Side-chain changes in a nanobody against an archaeal DUF2283 protein

The target is a DUF2283 domain-containing protein from Archaea, or possibly one domain of it: MAEEKTPMGAVKTRIPLYSAGFDEKGHILLCEEGICLKTDEESVKVPYSYVKEVQKVKDLPLAKVLVAIELYDQVGAKVNVEVGMADMHYNELKRACGK

The starting nanobody, numbered sequentially rather than by an antibody scheme, is: QVQLVESGGGLVQAGGSLRLSCAASERTDDFGLMGWFRQAPGKEREFVAAIILSRGTTDYADSVKGRFTISRDNNKNTISLQMNSLKPEDTAVYYCAANRFVYNPDNRNRYKHWGQGTQVTVSS

Here is the predicted structure of the unmutated complex.
Amino acid sequence: MAEEKTPMGAVKTRIPLYSAGFDEKGHILLCEEGICLKTDEESVKVPYSYVKEVQKVKDLPLAKVLVAIELYDQVGAKVNVEVGMADMHYNELKRACGK
Amino acid sequence: QVQLVESGGGLVQAGGSLRLSCAASERTDDFGLMGWFRQAPGKEREFVAAIILSRGTTDYADSVKGRFTISRDNNKNTISLQMNSLKPEDTAVYYCAANRFVYNPDNRNRYKHWGQGTQVTVSS
């Protein structure tokens, strides 16, 4: 698990993502060189420099937060996404992306 | 399987109004994003309006700003599109769309669930 490799390098952390219904519906992998974001509807693998904003939108039950992420995808298109995650993972994501 | 059913389409004179509704087979709080797209003959499906259900924030295509209003109805399964000051250029099939996560609201490729469409015709 800790040695898993991706186009963005070895995986350091797996952040579970929660939909509006609070079911786990995806993940972010914090990798050596960037993030891999995967949901049922989206797959984005980009360097940390492509992540432009990581902001808490609001608190959610059970120590989770709704997080807005703005990034550029692999073809340079702007992507804005909102996902739920544990509060500790939000802080870790912000630090990894320098936000 | 998620089902979205549009209603409220019809024929109206220019300057008139219509209210479209979209009924979802699941509660709208199971979605992060719902919106409306439209398709005129010979053209691609284009963005009209969206609502981010977590915040109640809305986004509109420039061509409809100030004339159209998207809202969540008190019925938890329904969103609506109030269309005022209609123009012949608004003639199209209007589609309801939804996604479980919030993505760019104006990108039709991010919406996983679609209705069958309802025809809106604006006569001059």
């Amino acid at each position: 698990m800790a040695e898993e490799k991706t186009p963005m390098g070895a995986v350091k952390t797996r952040i579970p993502l929660y939909s509006a219904g609070f079911d786990e519906k995806g993940h972010i992998l914090l990798c050596e060189e960037g993030i891999c974001l995967k949901t049922d509807e989206e797959s984005v693998k980009v360097p940390y420099s492509y992540v432009k904003e990581v902001q808490k939108v609001k608190d959610l039950p059970l120590a989770k937060v709704l997080v807005a992420i703005e990034l550029y995808d692999q073809v340079g298109a702007k992507v804005n996404v909102e996902v739920g995650m544990a509060d500790m993972h939000y802080n870790e994501l912000k630090r990894a992306c320098g936000k | 399987q998620v089902q979205l059913v549009e209603s409220g389409g019809g024929l109206v004179q220019a300057g008139g109004s219509l209210r479209l509704s979209c009924a979802a087979s699941e509660r709208t709080d199971d979605f992060g994003l719902m919106g409306w797209f439209r398709q005129a003959p010979g053209k691609e499906r284009e963005f009209v309006a969206a609502i981010i259900l977590s915040r109640g924030t809305t986004d509109y295509a420039d061509s409809v700003k100030g004339r159209f209003t998207i809202s969540r109805d008190n019925n938890k399964n329904t969103i609506s599109l109030q269309m005022n000051s209609l123009k012949p250029e608004d003639t199209a099939v209007y589609y309801c769309a939804a996604n479980r996560f919030v993505y760019n609201p104006d990108n039709r490729n991010r919406y996983k669930h679609w209705g069958q469409g309802t025809q809106v015709t604006v006569s001059s």

All structures and outcomes here come from computational prediction, with no laboratory measurement.

The first variant carries S54K in CDR2, and predicted binding is sharply reduced. The serine hydrogen-bonds to the target's E82 and, through its backbone, to K58. With lysine, the complex cannot be placed reliably. A long, positive side chain may be hard to accommodate beside K58, even with a glutamate nearby. The starting design remains the incumbent, the best so far and the basis of the next variant.

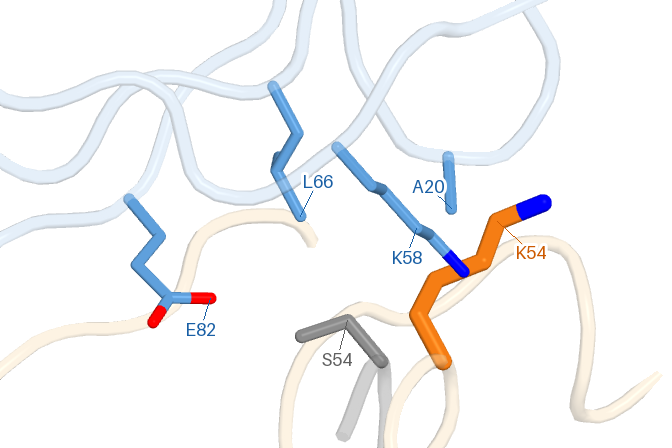
S54K near target residues K58, L66 and E82, with the old side chain in gray, the new in orange and the target's residues in blue. Throughout, dashed lines are the polar contacts of just the one model drawn; the description keeps to bonds found in a majority of the models.

Y103I, in CDR3, outperforms the starting design in silico. Isoleucine keeps the tyrosine's contacts with the target's E42 and V81 but cannot form its hydrogen bond to T39. Nearby, binder R100 gains contact with target K25 and a backbone hydrogen bond to E41, and binder F101 reaches target L17, while binder N104 loses a hydrogen bond to target N80. The benefit may come from the loop settling differently around a smaller hydrophobic residue. This variant becomes the incumbent.

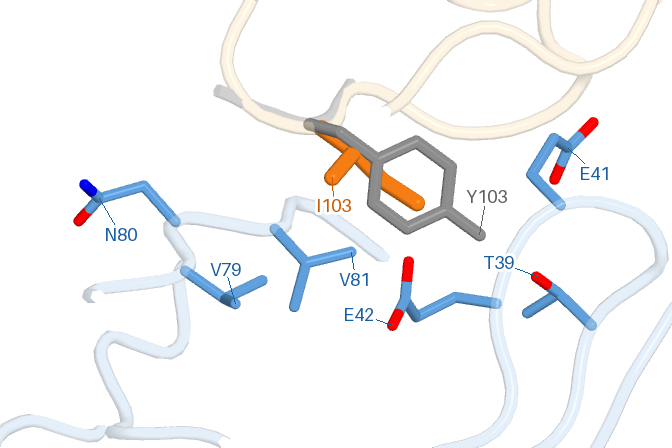
Y103I with target residues T39, E41, E42 and V81.

With D29L/R100N, the modelled interface deteriorates. D29, in CDR1, only grazes the target's A20 and G21. R100 lies against target K25, despite their like charges, and forms a salt bridge with D40. Asparagine would relieve the repulsion but forfeit the bridge. The variant has no dependable binding mode, so neither change can be singled out, and both are dropped.

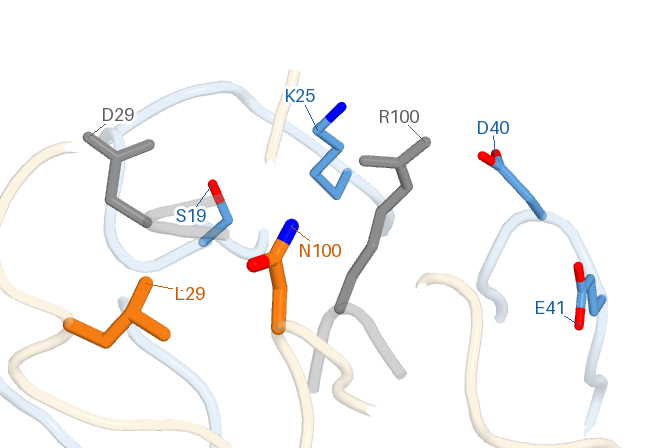
D29L/R100N with target residues S19, K25, D40 and E41.

D29E/S54D/N99D underperforms the incumbent by a wide margin in silico, and its placement is uncertain. Position 29 is peripheral, S54 holds target K58 through its backbone, and N99 in CDR3 rests against target E41. The new aspartates put negative charge near E82 and E41, making repulsion a plausible cause.

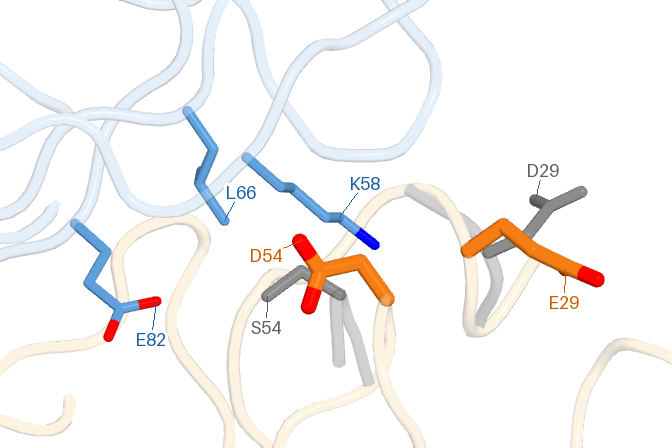
D29E/S54D/N99D laid onto the earlier design's pose, near target residues K58, L66 and E82.

The modelled interaction gets stronger with F31L/N99V. In CDR1, F31 brushes the target's A20, whereas leucine has no steady partner. V99 lies against target E41 as the asparagine did, and may suit the nonpolar stem of that glutamate. Binder F101 gains a backbone hydrogen bond to E41 and takes over from V102 in pairing with the backbone of target E82, while V102 gains contact with target E42. The links from F101 to target L17 and from S54 to target K58 are lost. CDR3 appears to shift along the target, though either change could be responsible. Both enter the incumbent.

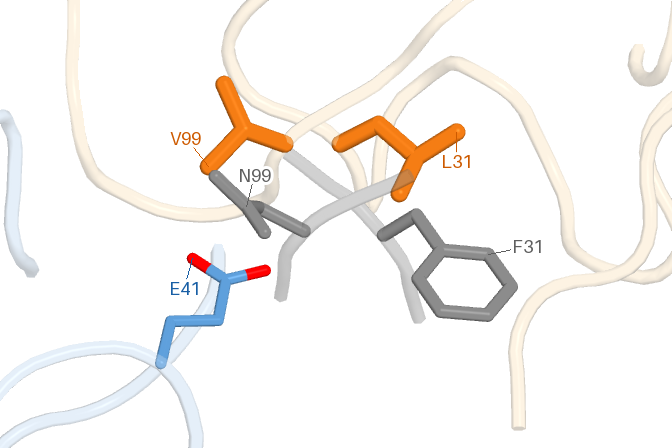
F31L/N99V with target residue E41.

L31I/R110Y/K112L greatly reduces predicted binding and leaves no reliable complex. L31 has no steady target contact, but in CDR3, R110 forms salt bridges with the target's E42 and D73, and K112 lies against E41. Removing both positive charges beside this acidic patch may be costly, although the individual effects are not separated. The incumbent stands.

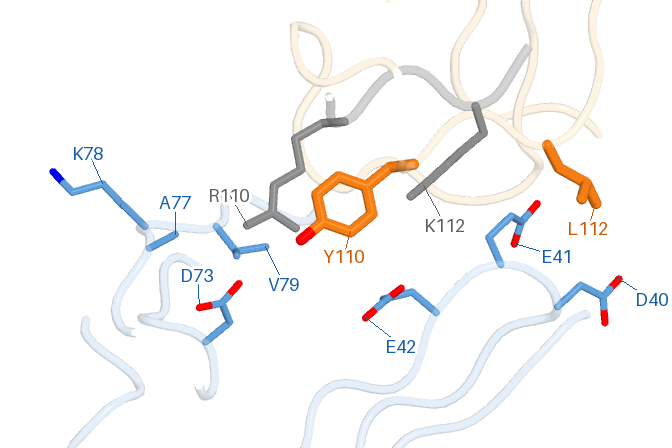
L31I/R110Y/K112L with target residues D40, E41, E42 and D73.

With F101L alone, the modelled interface deteriorates severely. The phenylalanine, in CDR3, nestles among the target's Y18, S19, K25, T39 and V83, while its backbone bonds to E41 and E82. Leucine is also hydrophobic, yet gives no settled binding mode. The site probably needs the size and flat face of the ring.

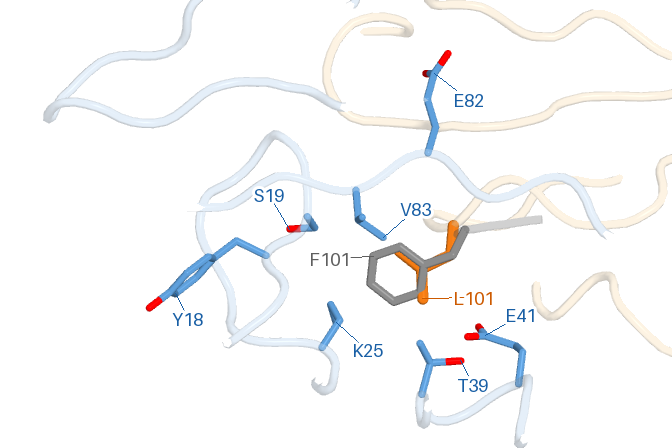
F101L among target residues Y18, S19, K25, T39 and V83.

R110D/H113Y falls far below the incumbent in silico, with no trustworthy placement. H113, in CDR3, is only in light contact with the target's E41. R110D turns a salt-bridge partner of target E42 and D73 into a like charge, which makes it the likelier culprit, though it is not tested alone.

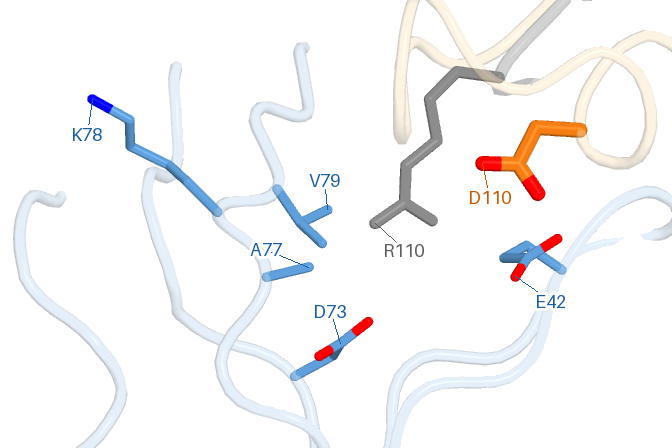
The R110D change of R110D/H113Y, near target residues E42 and D73.

K112L leaves predicted binding essentially unchanged. Leucine rests against the target's E41 just as lysine does, suggesting that this contact relies on the hydrocarbon part of the side chain. It also shows that K112L alone does not account for the loss with L31I/R110Y/K112L. The incumbent keeps its lysine.

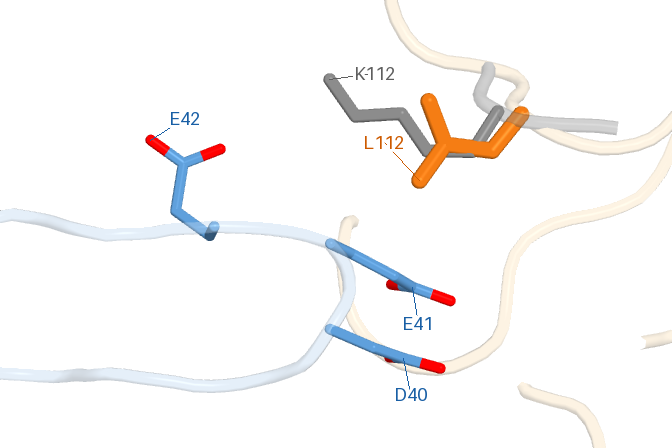
K112L beside target residues D40, E41 and E42.

For D29P/R55E/F101I, the modelled interaction is much weaker and the binder's position unresolved. D29 merely skims the target's A20, but R55 in CDR2 lies against V57 and forms a salt bridge with E82, which glutamate would repel. Isoleucine also removes the ring at 101, already seen to be sensitive. Either could explain the decline.

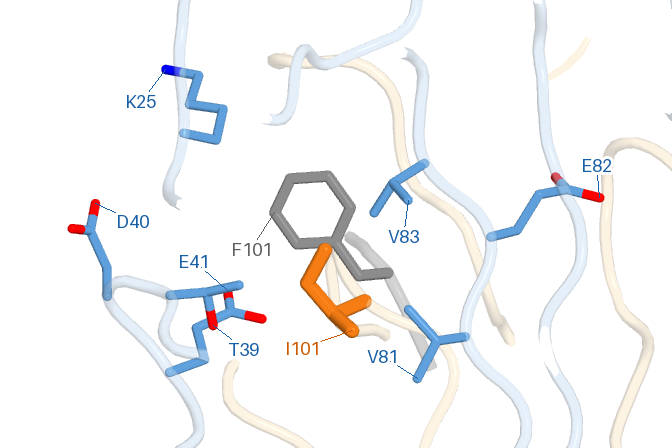
The F101I change of D29P/R55E/F101I, with target residues K25, T39, E82 and V83.

V99R/I103Y/N104S underperforms heavily in silico. R99 adds a salt bridge with the target's E41, and binder R100 gains one with D40. Y103 contacts target E42, V79 and V81 in place of the isoleucine's contact with E82 and backbone pairing with N80. N104, in CDR3, hydrogen-bonds to the backbone of target K78 and N80, whereas the shorter serine hardly reaches them. Binder F101 also loses its backbone pairing with E82. New salt bridges apparently cannot make up for a looser hold on this strand, though no single change is isolated. None is kept.

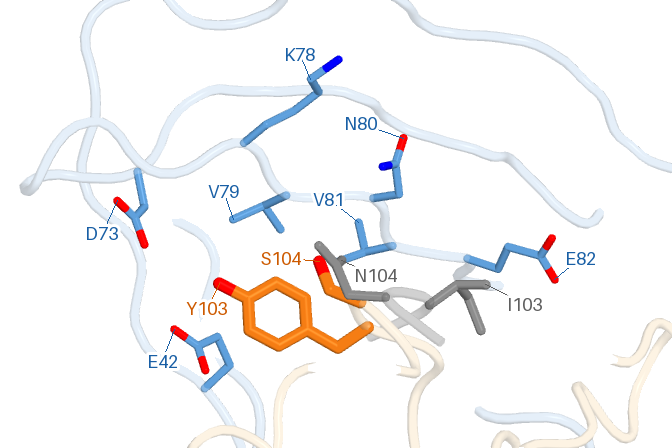
I103Y and N104S from V99R/I103Y/N104S, with target residues E42, K78, V79, N80 and V81.

Predicted binding drops steeply with R55W/F101L/V102A, and no dependable complex emerges. Tryptophan cannot keep R55's salt bridge to the target's E82, and alanine offers less surface than V102 presents to E42 and V79. Since F101L is very damaging alone, the result says little about the other changes.

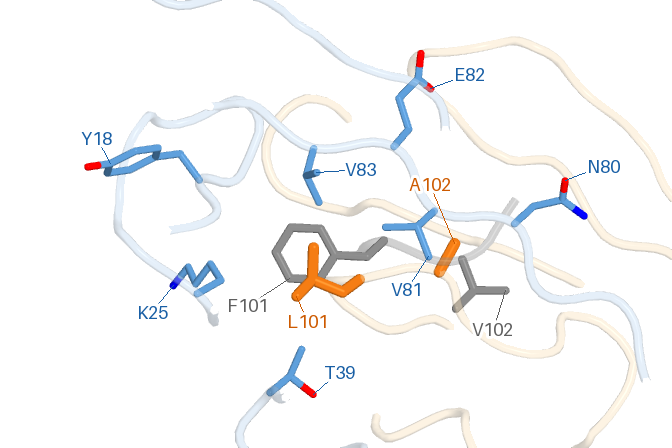
F101L and V102A from R55W/F101L/V102A, with target residues Y18, K25, T39, E82 and V83.

R55F makes the modelled interaction far weaker. Phenylalanine could in principle cover the target's V57 as the arginine does, but it has no charge to pair with E82, and the binder no longer finds a definite position. The salt bridge is probably an important part of what R55 contributes.

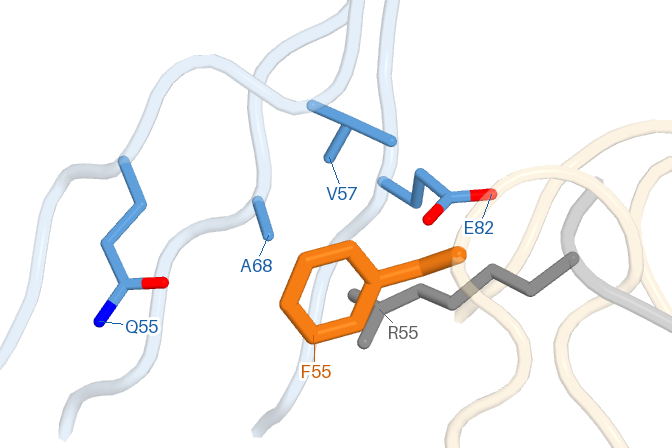
R55F with target residues Q55, V57, A68 and E82.

Under V99L/F101M, the modelled interface deteriorates greatly and the docking is uncertain. Leucine adds bulk where V99 meets the target's E41, and methionine puts a flexible chain where the ring sat among Y18, K25 and V83. The result fits a preference for phenylalanine at 101, though V99L may contribute.

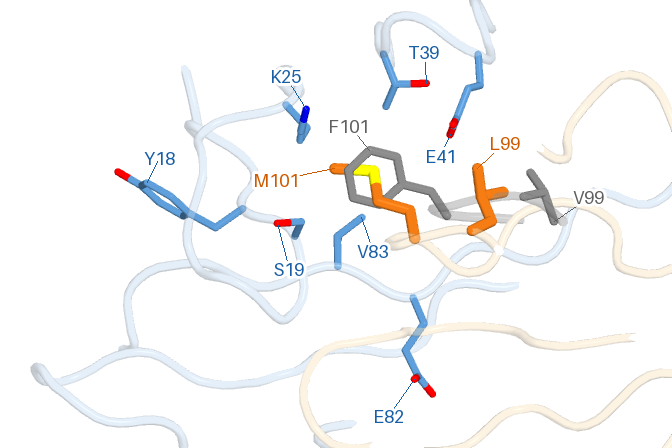
V99L/F101M with target residues Y18, K25, E41 and V83.

R100S/I103Y/R110Y outperforms the incumbent in silico. S100 hydrogen-bonds to the target's K25, replacing an arginine that pressed a like charge against it. Binder D30, in CDR1, now forms a salt bridge with K25 and touches G21, although it also approaches the acidic D23. The restored Y103 hydrogen-bonds to target T39 and E41 and lies against E41 and V81. Y110 gives up the salt bridges to E42 and D73, but lays its ring against E41 and E42 and hydrogen-bonds to E42. Binder F101 loses its backbone bonds to target E41 and E82, and S54 its hydrogen bond to E82.

Both tyrosines appeared earlier in combinations that fared badly, so their value seems to depend on their neighbours. Removing the repulsion at K25 may let the loop sit where their hydroxyls find partners, but the credit belongs to the set, which becomes the incumbent.

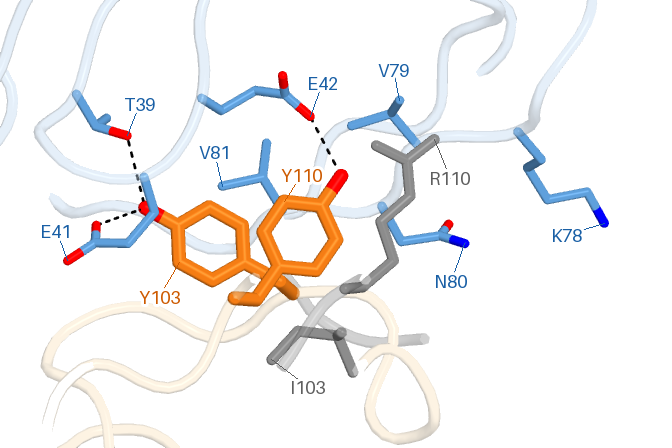
I103Y and R110Y from R100S/I103Y/R110Y, with target residues T39, E41, E42 and V81.

F101S/V102A/N104G reduces predicted binding drastically, leaving no credible placement. Serine removes the ring that contacts the target's L17, Y18, S19, K25, T39 and V83. Alanine trims V102, which lies against target E82 and pairs with its backbone. Glycine removes the N104 amide beside target K78 and N80 and adds flexibility. The centre of the interface probably loses both packing and shape.

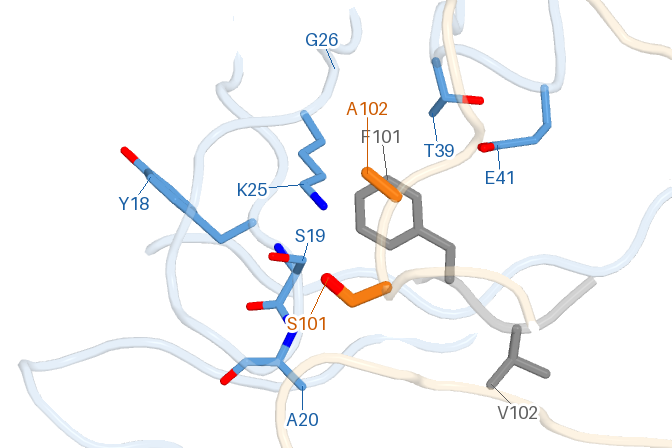
F101S and V102A from F101S/V102A/N104G, laid onto the earlier design's pose near target residues Y18, S19, K25 and T39.

K112L, now made in the new incumbent, greatly weakens the modelled interaction. Here K112 forms a salt bridge with the target's D40, which leucine cannot supply, and the complex becomes uncertain. The same change was neutral when the lysine only rested against E41 and R100 and R110 were present. With those arginines gone, its charge probably matters much more. The lysine stays.

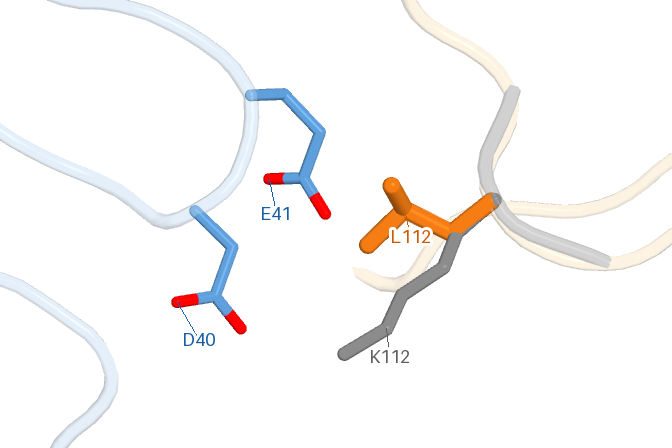
K112L laid onto the earlier design's pose, beside target residues D40 and E41.

The best design overall carries F31L/N99V/R100S/R110Y, with position 103 back to tyrosine. It far outperforms the starting nanobody in silico, and its interface is predicted with confidence: QVQLVESGGGLVQAGGSLRLSCAASERTDDLGLMGWFRQAPGKEREFVAAIILSRGTTDYADSVKGRFTISRDNNKNTISLQMNSLKPEDTAVYYCAAVSFVYNPDNRNYYKHWGQGTQVTVSS

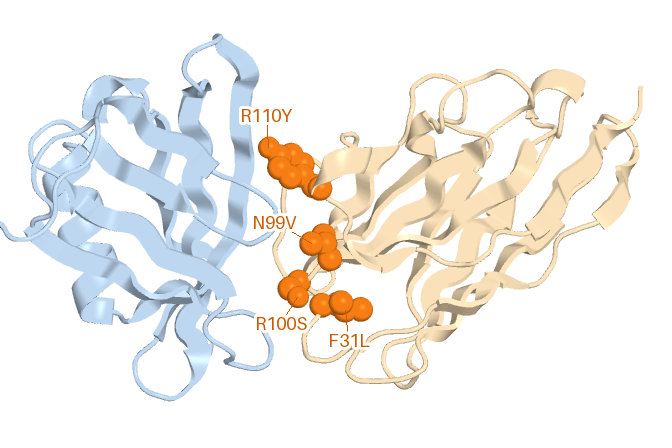
The whole final complex, with the target in pale blue, the binder in pale orange and side chains that differ from the start as orange spheres.

For this target, the predictions favor a binder centred on CDR3. Phenylalanine at 101 fills the site around target Y18, K25, T39 and V83, while binder V102 and N104 hydrogen-bond along the strand from target K78 to E82. The target's E41 and E42 suit valine at 99 and tyrosines at 103 and 110, which offer nonpolar surface and, from the tyrosines, hydrogen bonds. Isoleucine also serves at 103 in an earlier setting. Target K25 is well matched by a small polar residue at 100 and aspartate at 30. Positive charge is favored at 55, facing target E82, and at 112 once it pairs with D40.

The predictions disfavor nonaromatic replacements at 101, lysine at 54 and loss of the arginine at 55. With less certainty, since these changes come only in combinations, they also disfavor shortening 102 or 104 and placing acidic residues at 54, 55, 99 or 110. A change tolerated in one design needs checking again once its neighbours have changed.